A histidine sits on a helix of the bacterial ribonuclease VapC, with leucines close by and a proline-bearing loop just beyond. That was the site for the 121-residue nanobody we are going to follow. Every structure and binding effect here was computed, and none was measured.

Here is the target: MKIVADTSAFIAILQKEQDADIYRQTLMEAEKILVSTATAVELHIVVTSRLGAEGILRFNHLLAQPLFEIMPVDVQQMALANQAYERFGKGRHPARLNYGDLFSYALAKSRNLPLLFKGDDFSKTDLVSCL

And the starting binder: EVQLVESGGGTVQPGGSLRLSCEVSGTDISTVFSGWDRQAPGKQRELVATITRSGRTYYADSVKGRFAISRDKDKNTVYLEMNNLKPEDTAVYYCDVNELFPPGSLVDISWGQGTQVTVSS

Predicted structure:
């Protein structure tokens, strides 16, 4: 199964949250994991901040694996992200999607793929969840 | 403790070939992913080839068709055959073994010390 992974899925594992194992297993069982280039930049910031140079070296190796496909943000995704903000954005809707969320949303919507995420924000949108 | 020892690096002319070897101890290479990474001066380390537990292989676009990863399970050794070498292939080459999404982490990876490959006329 092809899936899109949001930053929050990786953070659940990094922070060793109580449900980290379900995120690990879902990622392991995926045929392909799509990650937006915008999400990859967000993850670079988070991993560098939390784990330093050694952590980012290991994380870069992970994202280089053939299981992952790092997807560029294009004009179609920009339009989907803008529409997602208008409908689900912070200050406009209970989903409260922030800037970073818009790119995970746009990729999942453009490819008609389920999204792997943690938290309430995406659960209140029209996206299909991996869980 | 997992230990990886690379060998087979050296200097060759453009168009030449080299075969790198990586002797692994402390883990069975049939139970993990293995790969080769390289790092040129001033650049980030990049994955160039990987071989899965089941033996499926994957390559970076820059080396596809020129490099071949393989392993010998009896010798617990991973190989990289490099053909039609180009100056841009000049780098330190590192062997790795890794596990994706182990309990409590995103990745568990060990690298060897590296072996220098230099392609120059």
């Amino acid at each position: 199964m092809k899936i899109v992974a949001d930053t929050s899925a990786f953070i659940a594992i990094l922070q060793k949250e109580q449900d980290a194992d379900i995120y690990r297993q879902t990622l392991m069982e995926a045929e392909k994991i799509l990650v937006s280039t915008a999400t990859a930049v967000e993850l670079h910031i988070v991993v560098t901040s939390r784990l330093g140079a050694e952590g980012i070296l290991r994380f870069n190796h992970l994202l280089a694996q053939p299981l992952f496909e790092i997807m560029p943000v294009d004009v179609q995704q920009m339009a989907l992200a803008n529409q997602a903000y208008e409908r689900f954005g912070k200050g406009r809707h209970p989903a409260r999607l922030n800037y970073g969320d818009l790119f995970s949303y746009a990729l999942a919507k453009s490819r008609n793929l389920p999204l792997l995420f943690k938290g309430d924000d995406f659960s209140k949108t029209d996206l299909v969840s991996c869980l | 403790e997992v230990q990886l020892v690379e060998s087979g690096g050296g200097t060759v002319q453009p168009g030449g070939s080299l075969r790198l070897s990586c002797e692994v101890s402390g883990t069975d290479i049939s139970t993990v992913f293995s790969g080769w990474d390289r790092q040129a001066p001033g650049k980030q380390r990049e994955l160039v080839a990987t071989i899965t537990r089941s033996g499926r292989t994957y390559y970076a676009d820059s080396v596809k068709g020129r490099f071949a990863i393989s392993r010998d399970k009896d010798k617990n050794t991973v190989y990289l055959e490099m053909n039609n070498l180009k100056p841009e292939d000049t780098a330190v080459y590192y062997c790795d073994v890794n596990e994706l999404f182990p309990p409590g982490s995103l990745v568990d990876i060990s690298w060897g010390q590296g072996t220098q490959v230099t392609v120059s006329s």

Numbering runs sequentially along each chain, without an antibody scheme. At the start, the binder's CDR3 reached from target His61 across to Arg24, while CDR2 rested on target Pro66. Each step made substitutions in the best design so far.

## Step 1: P103D/S105N/I109L

We began in CDR3. Binder Pro103 leaned on target Arg24, Ser105 grazed target Ile13 and Arg24, and Ile109 lay against target Arg58 and His61. P103D/S105N/I109L was predicted to weaken binding greatly.

Asp103 formed a salt bridge with target Arg24 but sat near target Asp21, while Leu109 retained the old packing. Repulsion between the aspartates, or losing proline's rigidity, may have outweighed the bridge.

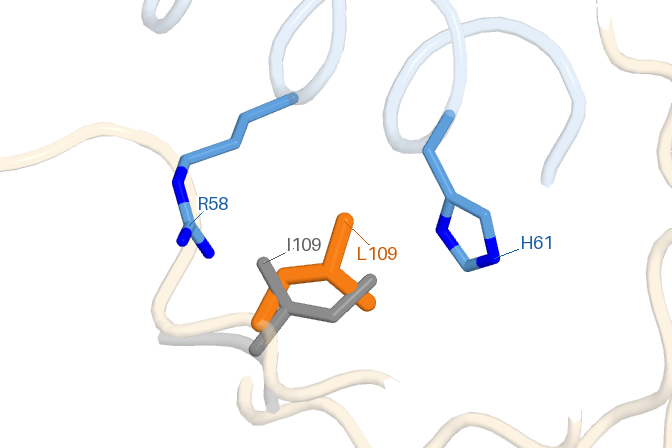
I109L beside target Arg58 and His61, with the old side chain gray, the new one orange and target residues blue. Only one of the repeated predictions is pictured each time, with dashes for its possible hydrogen bonds; the description keeps to bonds found in a majority of the models.

## Step 2: G104I/L106P

Binder Gly104 skimmed target Lys16 and Arg24, whereas Leu106 nestled among target Phe10, Ile13, Leu14 and Phe59. With G104I/L106P, the modelled interaction suffered badly.

The variant could not be placed reliably, so its contacts are unknown. Proline probably covered that hydrophobic patch poorly, and either substitution could have distorted the loop.

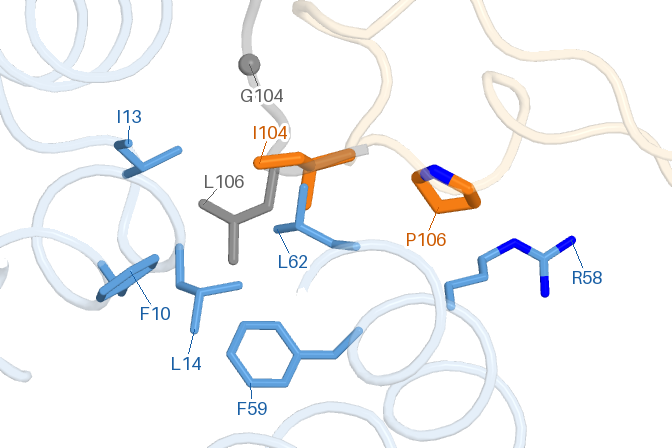
L106P and G104I laid onto the earlier design's pose, with target Phe10, Ile13, Leu14, Arg58, Phe59 and Leu62.

## Step 3: L100P/V107K

Binder Leu100 touched target Leu62 and Gln65, and Val107 touched target Arg58 and Leu62. L100P/V107K was computed to be a strongly affinity-reducing change.

Again, no trustworthy arrangement emerged. A lysine between an arginine and a leucine would plausibly be unwelcome, though this pair cannot tell us which substitution did the harm.

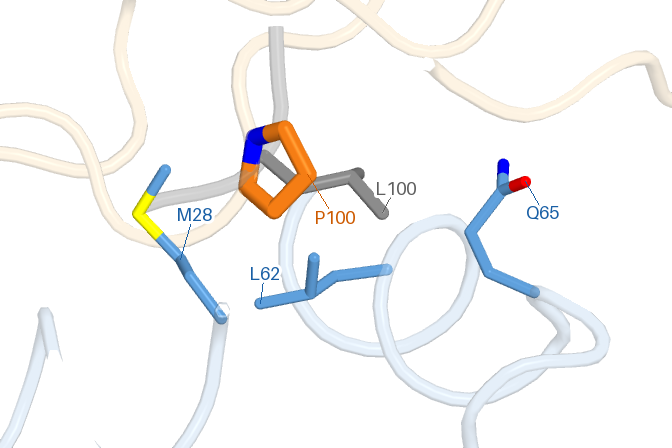
L100P with target Met28, Leu62 and Gln65.

## Step 4: T50K/Y58F

Over in CDR2, binder Thr50 and Tyr58 both rested on target Pro66. T50K/Y58F weakened predicted binding.

Phe58 stayed on that proline, while Lys50 left it to hydrogen-bond with target Gln65. A long, flexible side chain may have fitted less neatly than threonine, although the tyrosine's hydroxyl was lost too.

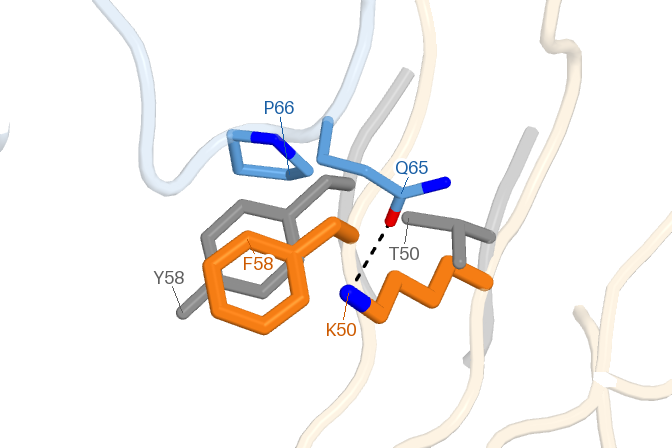
T50K and Y58F with target Gln65 and Pro66.

## Step 5: N98I/P102D/S105L

Binder Asn98 met target His61, Pro102 made a backbone hydrogen bond to target Arg24, and Ser105 made only glancing contact. The predicted interaction with the N98I/P102D/S105L variant suffered severely.

Ile98 still met the histidine, but Asp102 lost the backbone bond, and binder Gly104 now bonded to the backbone of target Ile13. That suggests a rearranged loop, perhaps because the proline had been holding its shape.

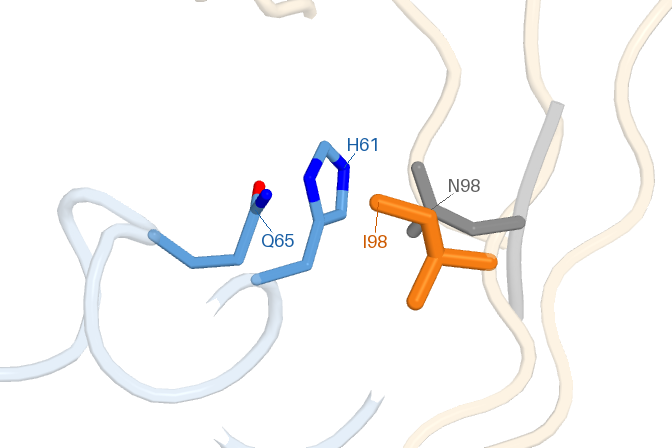
N98I with target His61 and Gln65.

## Step 6: D96N/L100F

Binder Asp96 hydrogen-bonded to target His61, and Leu100 lay on target Leu62 and Gln65. In the prediction, D96N/L100F was a sharply affinity-reducing change.

Phe100 kept both partners, but Asn96 hardly reached the histidine, which bonded to binder Asn98 instead. Binder Trp111 also lost target Leu57 and Arg58. A neutral amide may have anchored this helix less well than the carboxylate.

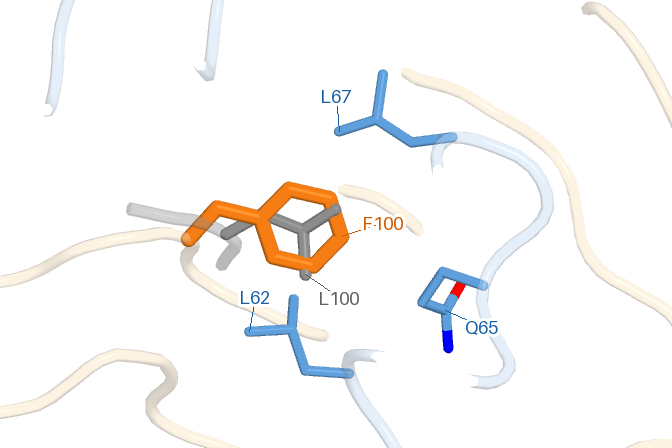
L100F with target Leu62, Gln65 and Leu67.

## Step 7: Y58H/S105G

Still in the starting design, binder Tyr58 sat on target Pro66, and Ser105 brushed target Ile13 and Arg24. Y58H/S105G strengthened predicted binding, giving a new best design so far.

Both positions kept their contacts. Elsewhere, binder Phe101 gained target Leu67 and Leu106 gained target Leu62, while Pro103 eased off target Arg24. Glycine may have let the loop settle, but we cannot divide the credit.

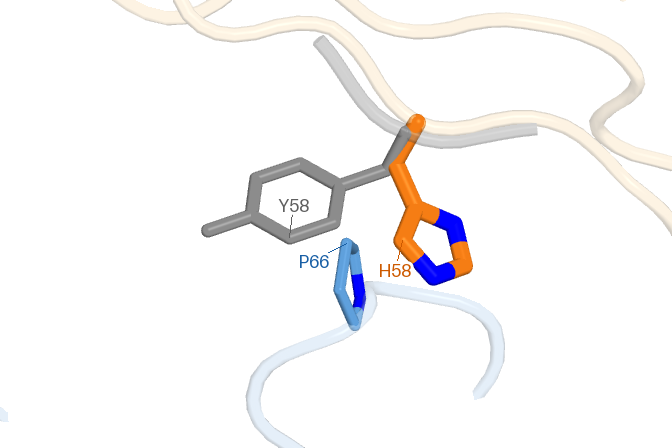
Y58H with target Pro66.

## Step 8: D96G/G105S/I109F

Binder Asp96 held its hydrogen bond to target His61, and Gly105 grazed target Ile13 and Arg24. Ile109 lay against target Arg58 and His61, with a backbone bond to the arginine. D96G/G105S/I109F was predicted to weaken binding drastically.

There was no dependable complex to inspect. Removing the carboxylate while crowding the same histidine with a phenyl ring is one plausible explanation.

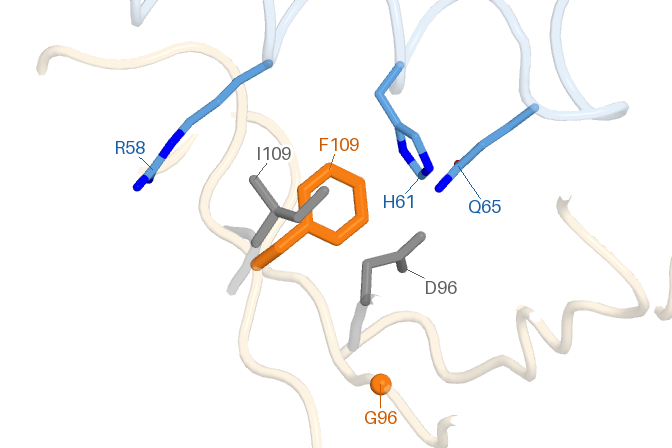
I109F and D96G with target Arg58, His61 and Gln65.

## Step 9: H58E/L106I

Binder His58 touched target Pro66, while Leu106 contacted target Phe10, Ile13, Leu14, Phe59 and Leu62. With H58E/L106I, the computed interaction suffered.

Glu58 remained on the proline, and Ile106 lost only target Phe10. Isoleucine's earlier branch may have suited the patch less well, or glutamate may have offered proline a poorer surface than a ring did.

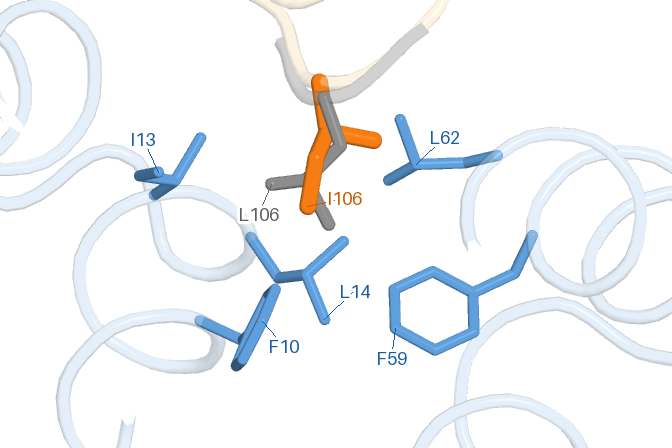
L106I with target Phe10, Ile13, Leu14, Phe59 and Leu62.

## Step 10: D96R/N98M/G104E

Binder Asp96 and Asn98 both engaged target His61, and Gly104 lightly touched target Lys16 and Arg24. D96R/N98M/G104E was modelled as a heavily affinity-reducing change.

Met98 lay against target His61 and Gln65, but Arg96 lost the histidine bond, and Glu104 scarcely reached target Lys16. Every replacement of Asp96 had now accompanied a large setback, which points to that bond, though none was tested alone.

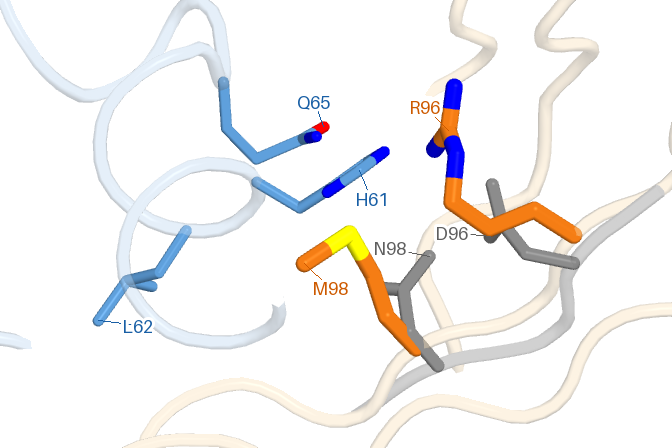
N98M and D96R with target His61, Leu62 and Gln65.

## Step 11: F33Y/N98L/L100P

Binder Phe33, in CDR1, had no stable contact. Asn98 touched target His61, and Leu100 touched target Leu62 and Gln65. F33Y/N98L/L100P strengthened modelled binding and was carried forward.

Tyr33 reached target Gln65, Leu98 spanned target His61, Leu62 and Gln65, and Pro100 met target Leu67. Binder Thr50 also gained a hydrogen bond to that glutamine. Leu98 seemingly took over the surface that Leu100 vacated. Remember that L100P also appeared in step 3, so its companions evidently mattered.

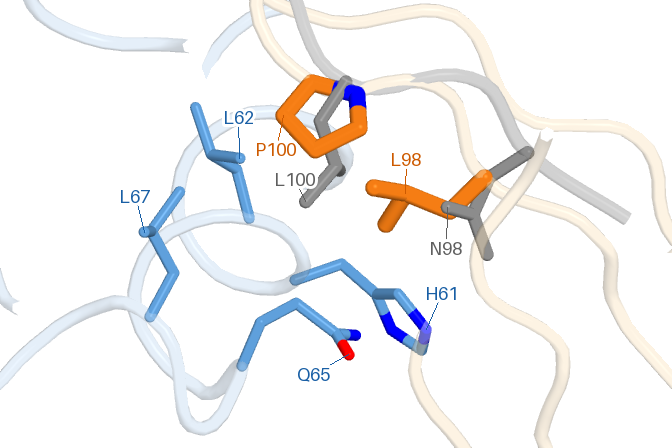
N98L and L100P with target His61, Leu62, Gln65 and Leu67.

## Step 12: T50Q/P103Q

Binder Thr50 now bonded to target Gln65 and touched target Pro66, while Pro103 rested on target Arg24. The predicted interaction with the T50Q/P103Q variant suffered greatly.

Both glutamines preserved those contacts, and the only loss was between binder Leu47 and target Ala64. The contacts don't explain so large a drop, though a loop loosened by losing proline might.

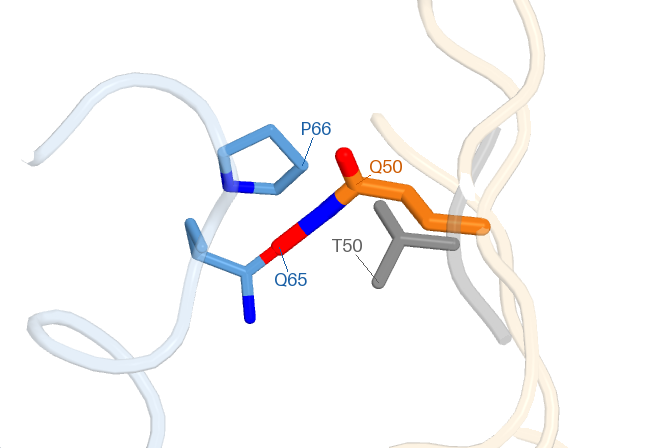
T50Q with target Gln65 and Pro66.

## Step 13: Y33D/G104L/I109T

Binder Tyr33 leaned on target Gln65, Gly104 skimmed target Lys16 and Arg24, and Ile109 covered target Arg58 and His61. Y33D/G104L/I109T weakened computed binding by a wide margin.

Target Gln65 lost both the contact from position 33 and its bond to binder Thr50. Thr109 kept a backbone bond to target Arg58 but stopped packing against it. The smaller, polar side chains probably left too much surface uncovered.

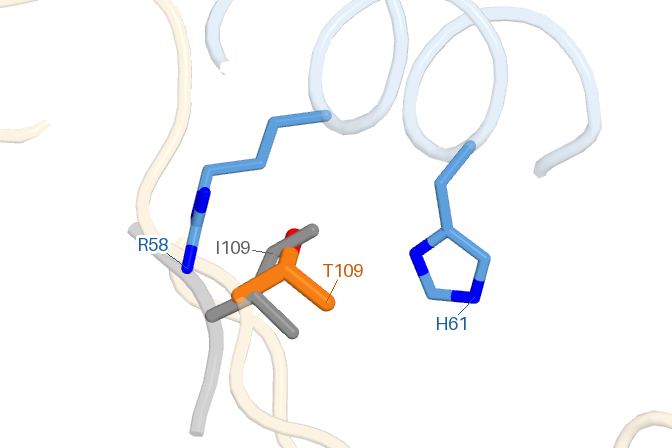
I109T with target Arg58 and His61.

## Step 14: H58Y/L98M/V107L

Binder His58 sat on target Pro66, Leu98 on target His61, Leu62 and Gln65, and Val107 on target Arg58 and Leu62. With H58Y/L98M/V107L, the modelled interaction suffered.

Tyr58 and Leu107 kept the same partners, but Met98 missed target Leu62. Binder Tyr33 also lost target Gln65, and Phe101 lost target Phe10. Leucine's branched tip may have filled position 98 better than methionine's slender chain.

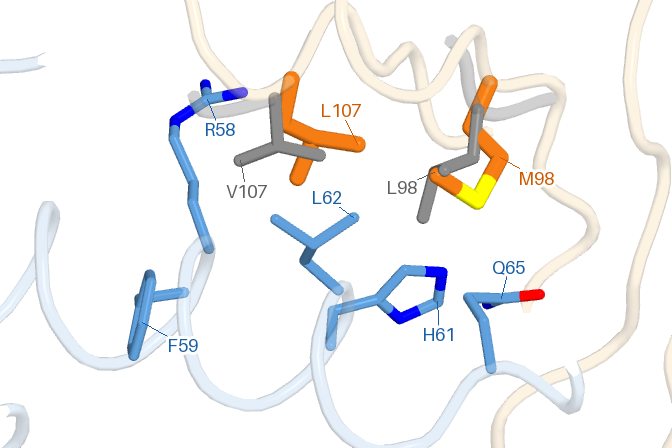
L98M and V107L with target Arg58, Phe59, His61, Leu62 and Gln65.

## Step 15: T52A/G105D/L106I

Binder Thr52 just reached target Pro66, Gly105 brushed target Ile13 and Arg24, and Leu106 contacted target Phe10, Ile13 and Phe59. T52A/G105D/L106I was predicted to be an affinity-reducing change.

Ala52 made no lasting contact, Asp105 stayed peripheral, and Ile106 actually added target Leu14. The contacts offer little explanation, but trading a flexible glycine for a charge beside a hydrophobic patch could have been costly.

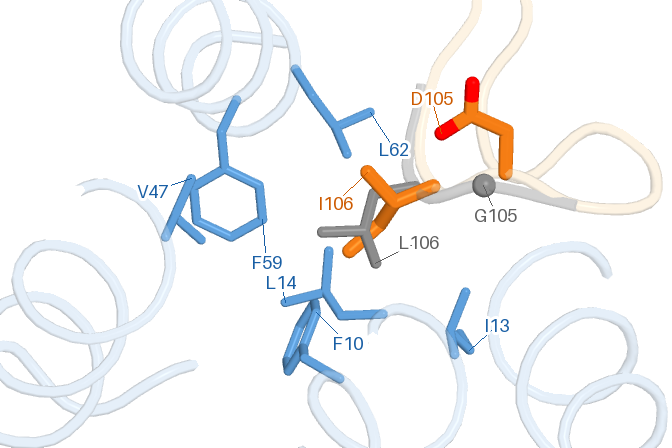
L106I and G105D with target Phe10, Ile13, Leu14, Val47, Phe59 and Leu62.

## Step 16: F101W/P103T

Binder Phe101 was surrounded by target Phe10, Ile13, Arg24, Leu27, Met28, Leu62 and Phe68. It made a backbone bond to that arginine, on which Pro103 also leaned. F101W/P103T weakened predicted binding.

Trp101 kept all those neighbors but lost the bond, and Thr103 only grazed the arginine. The larger ring may have displaced the backbone, or losing proline may have relaxed it.

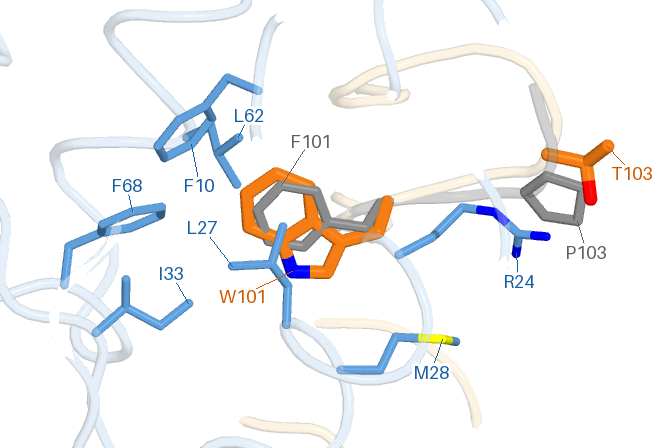
F101W and P103T with target Phe10, Arg24, Leu27, Met28, Ile33, Leu62 and Phe68.

## Step 17: R56S/D108E/I109V

Binder Arg56 and Asp108 had no persistent contacts, while Ile109 lay on target Arg58 and His61, with a backbone bond to the former. With R56S/D108E/I109V, the computed interaction benefited, and the substitutions were kept.

Ser56 and Glu108 made no steady contact either, and Val109 retained the packing without the bond. Binder Asp96 now also packed against target His61, and Trp111 against target Leu57. The smaller valine perhaps let its neighbors approach, though the other two substitutions could have acted indirectly.

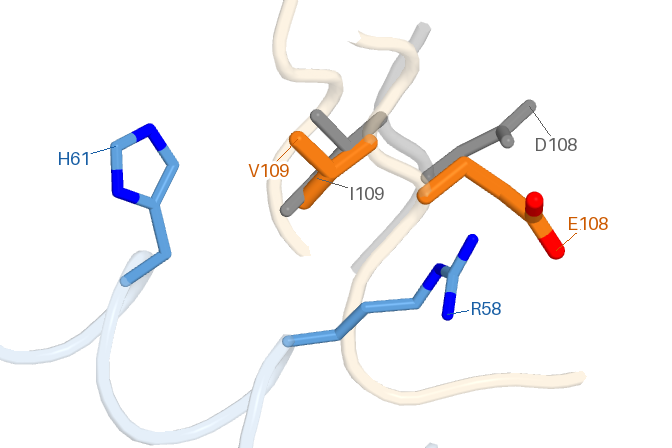
I109V and D108E with target Arg58 and His61.

## What this target wants

That gave us the best design overall: EVQLVESGGGTVQPGGSLRLSCEVSGTDISTVYSGWDRQAPGKQRELVATITRSGSTHYADSVKGRFAISRDKDKNTVYLEMNNLKPEDTAVYYCDVLEPFPPGGLVEVSWGQGTQVTVSS

It carried F33Y/R56S/Y58H/N98L/L100P/S105G/D108E/I109V, had a confidently modelled interface, and was predicted to bind far better than the start.

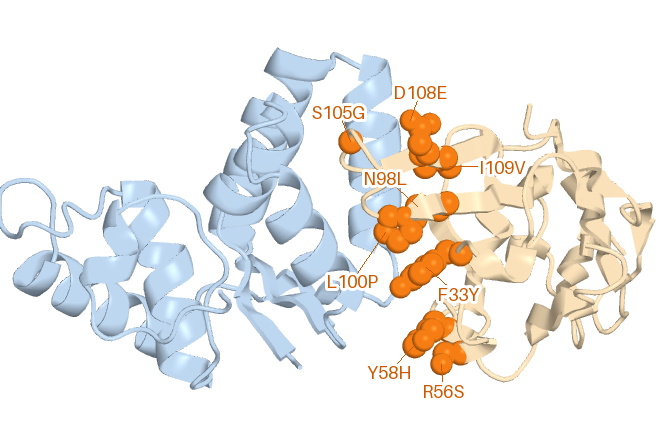
The whole final complex, with the target pale blue, the binder pale orange and side chains that differ from the start as orange spheres.

So what should you take away? Substitutions always came in groups, so lessons about single positions are inferences. CDR3 carried most of the interface. Against the hydrophobic surface around target Phe10, Ile13 and Leu62, the predictions favored binder Phe101, Leu106 and Val107. Around target His61, they favored a hydrogen-bonding aspartate at binder position 96, leucine at 98 and a compact, nonpolar valine at 109, with framework Trp111 alongside.

Near target Arg24, the preferred binder loop had prolines at 102 and 103 and glycines at 104 and 105. At target Gln65 and Pro66, the preferred partners were binder Tyr33, a small polar Thr50 and the ring of His58.

The predictions argued against replacing binder Asp96 or either of those prolines, adding bulk or charge at 104 and 105, and lengthening the side chain at 50. Even tryptophan at 101 and isoleucine at 106 appeared only in designs predicted to bind less well, so this site seemed to ask for matching shape as well as hydrophobicity.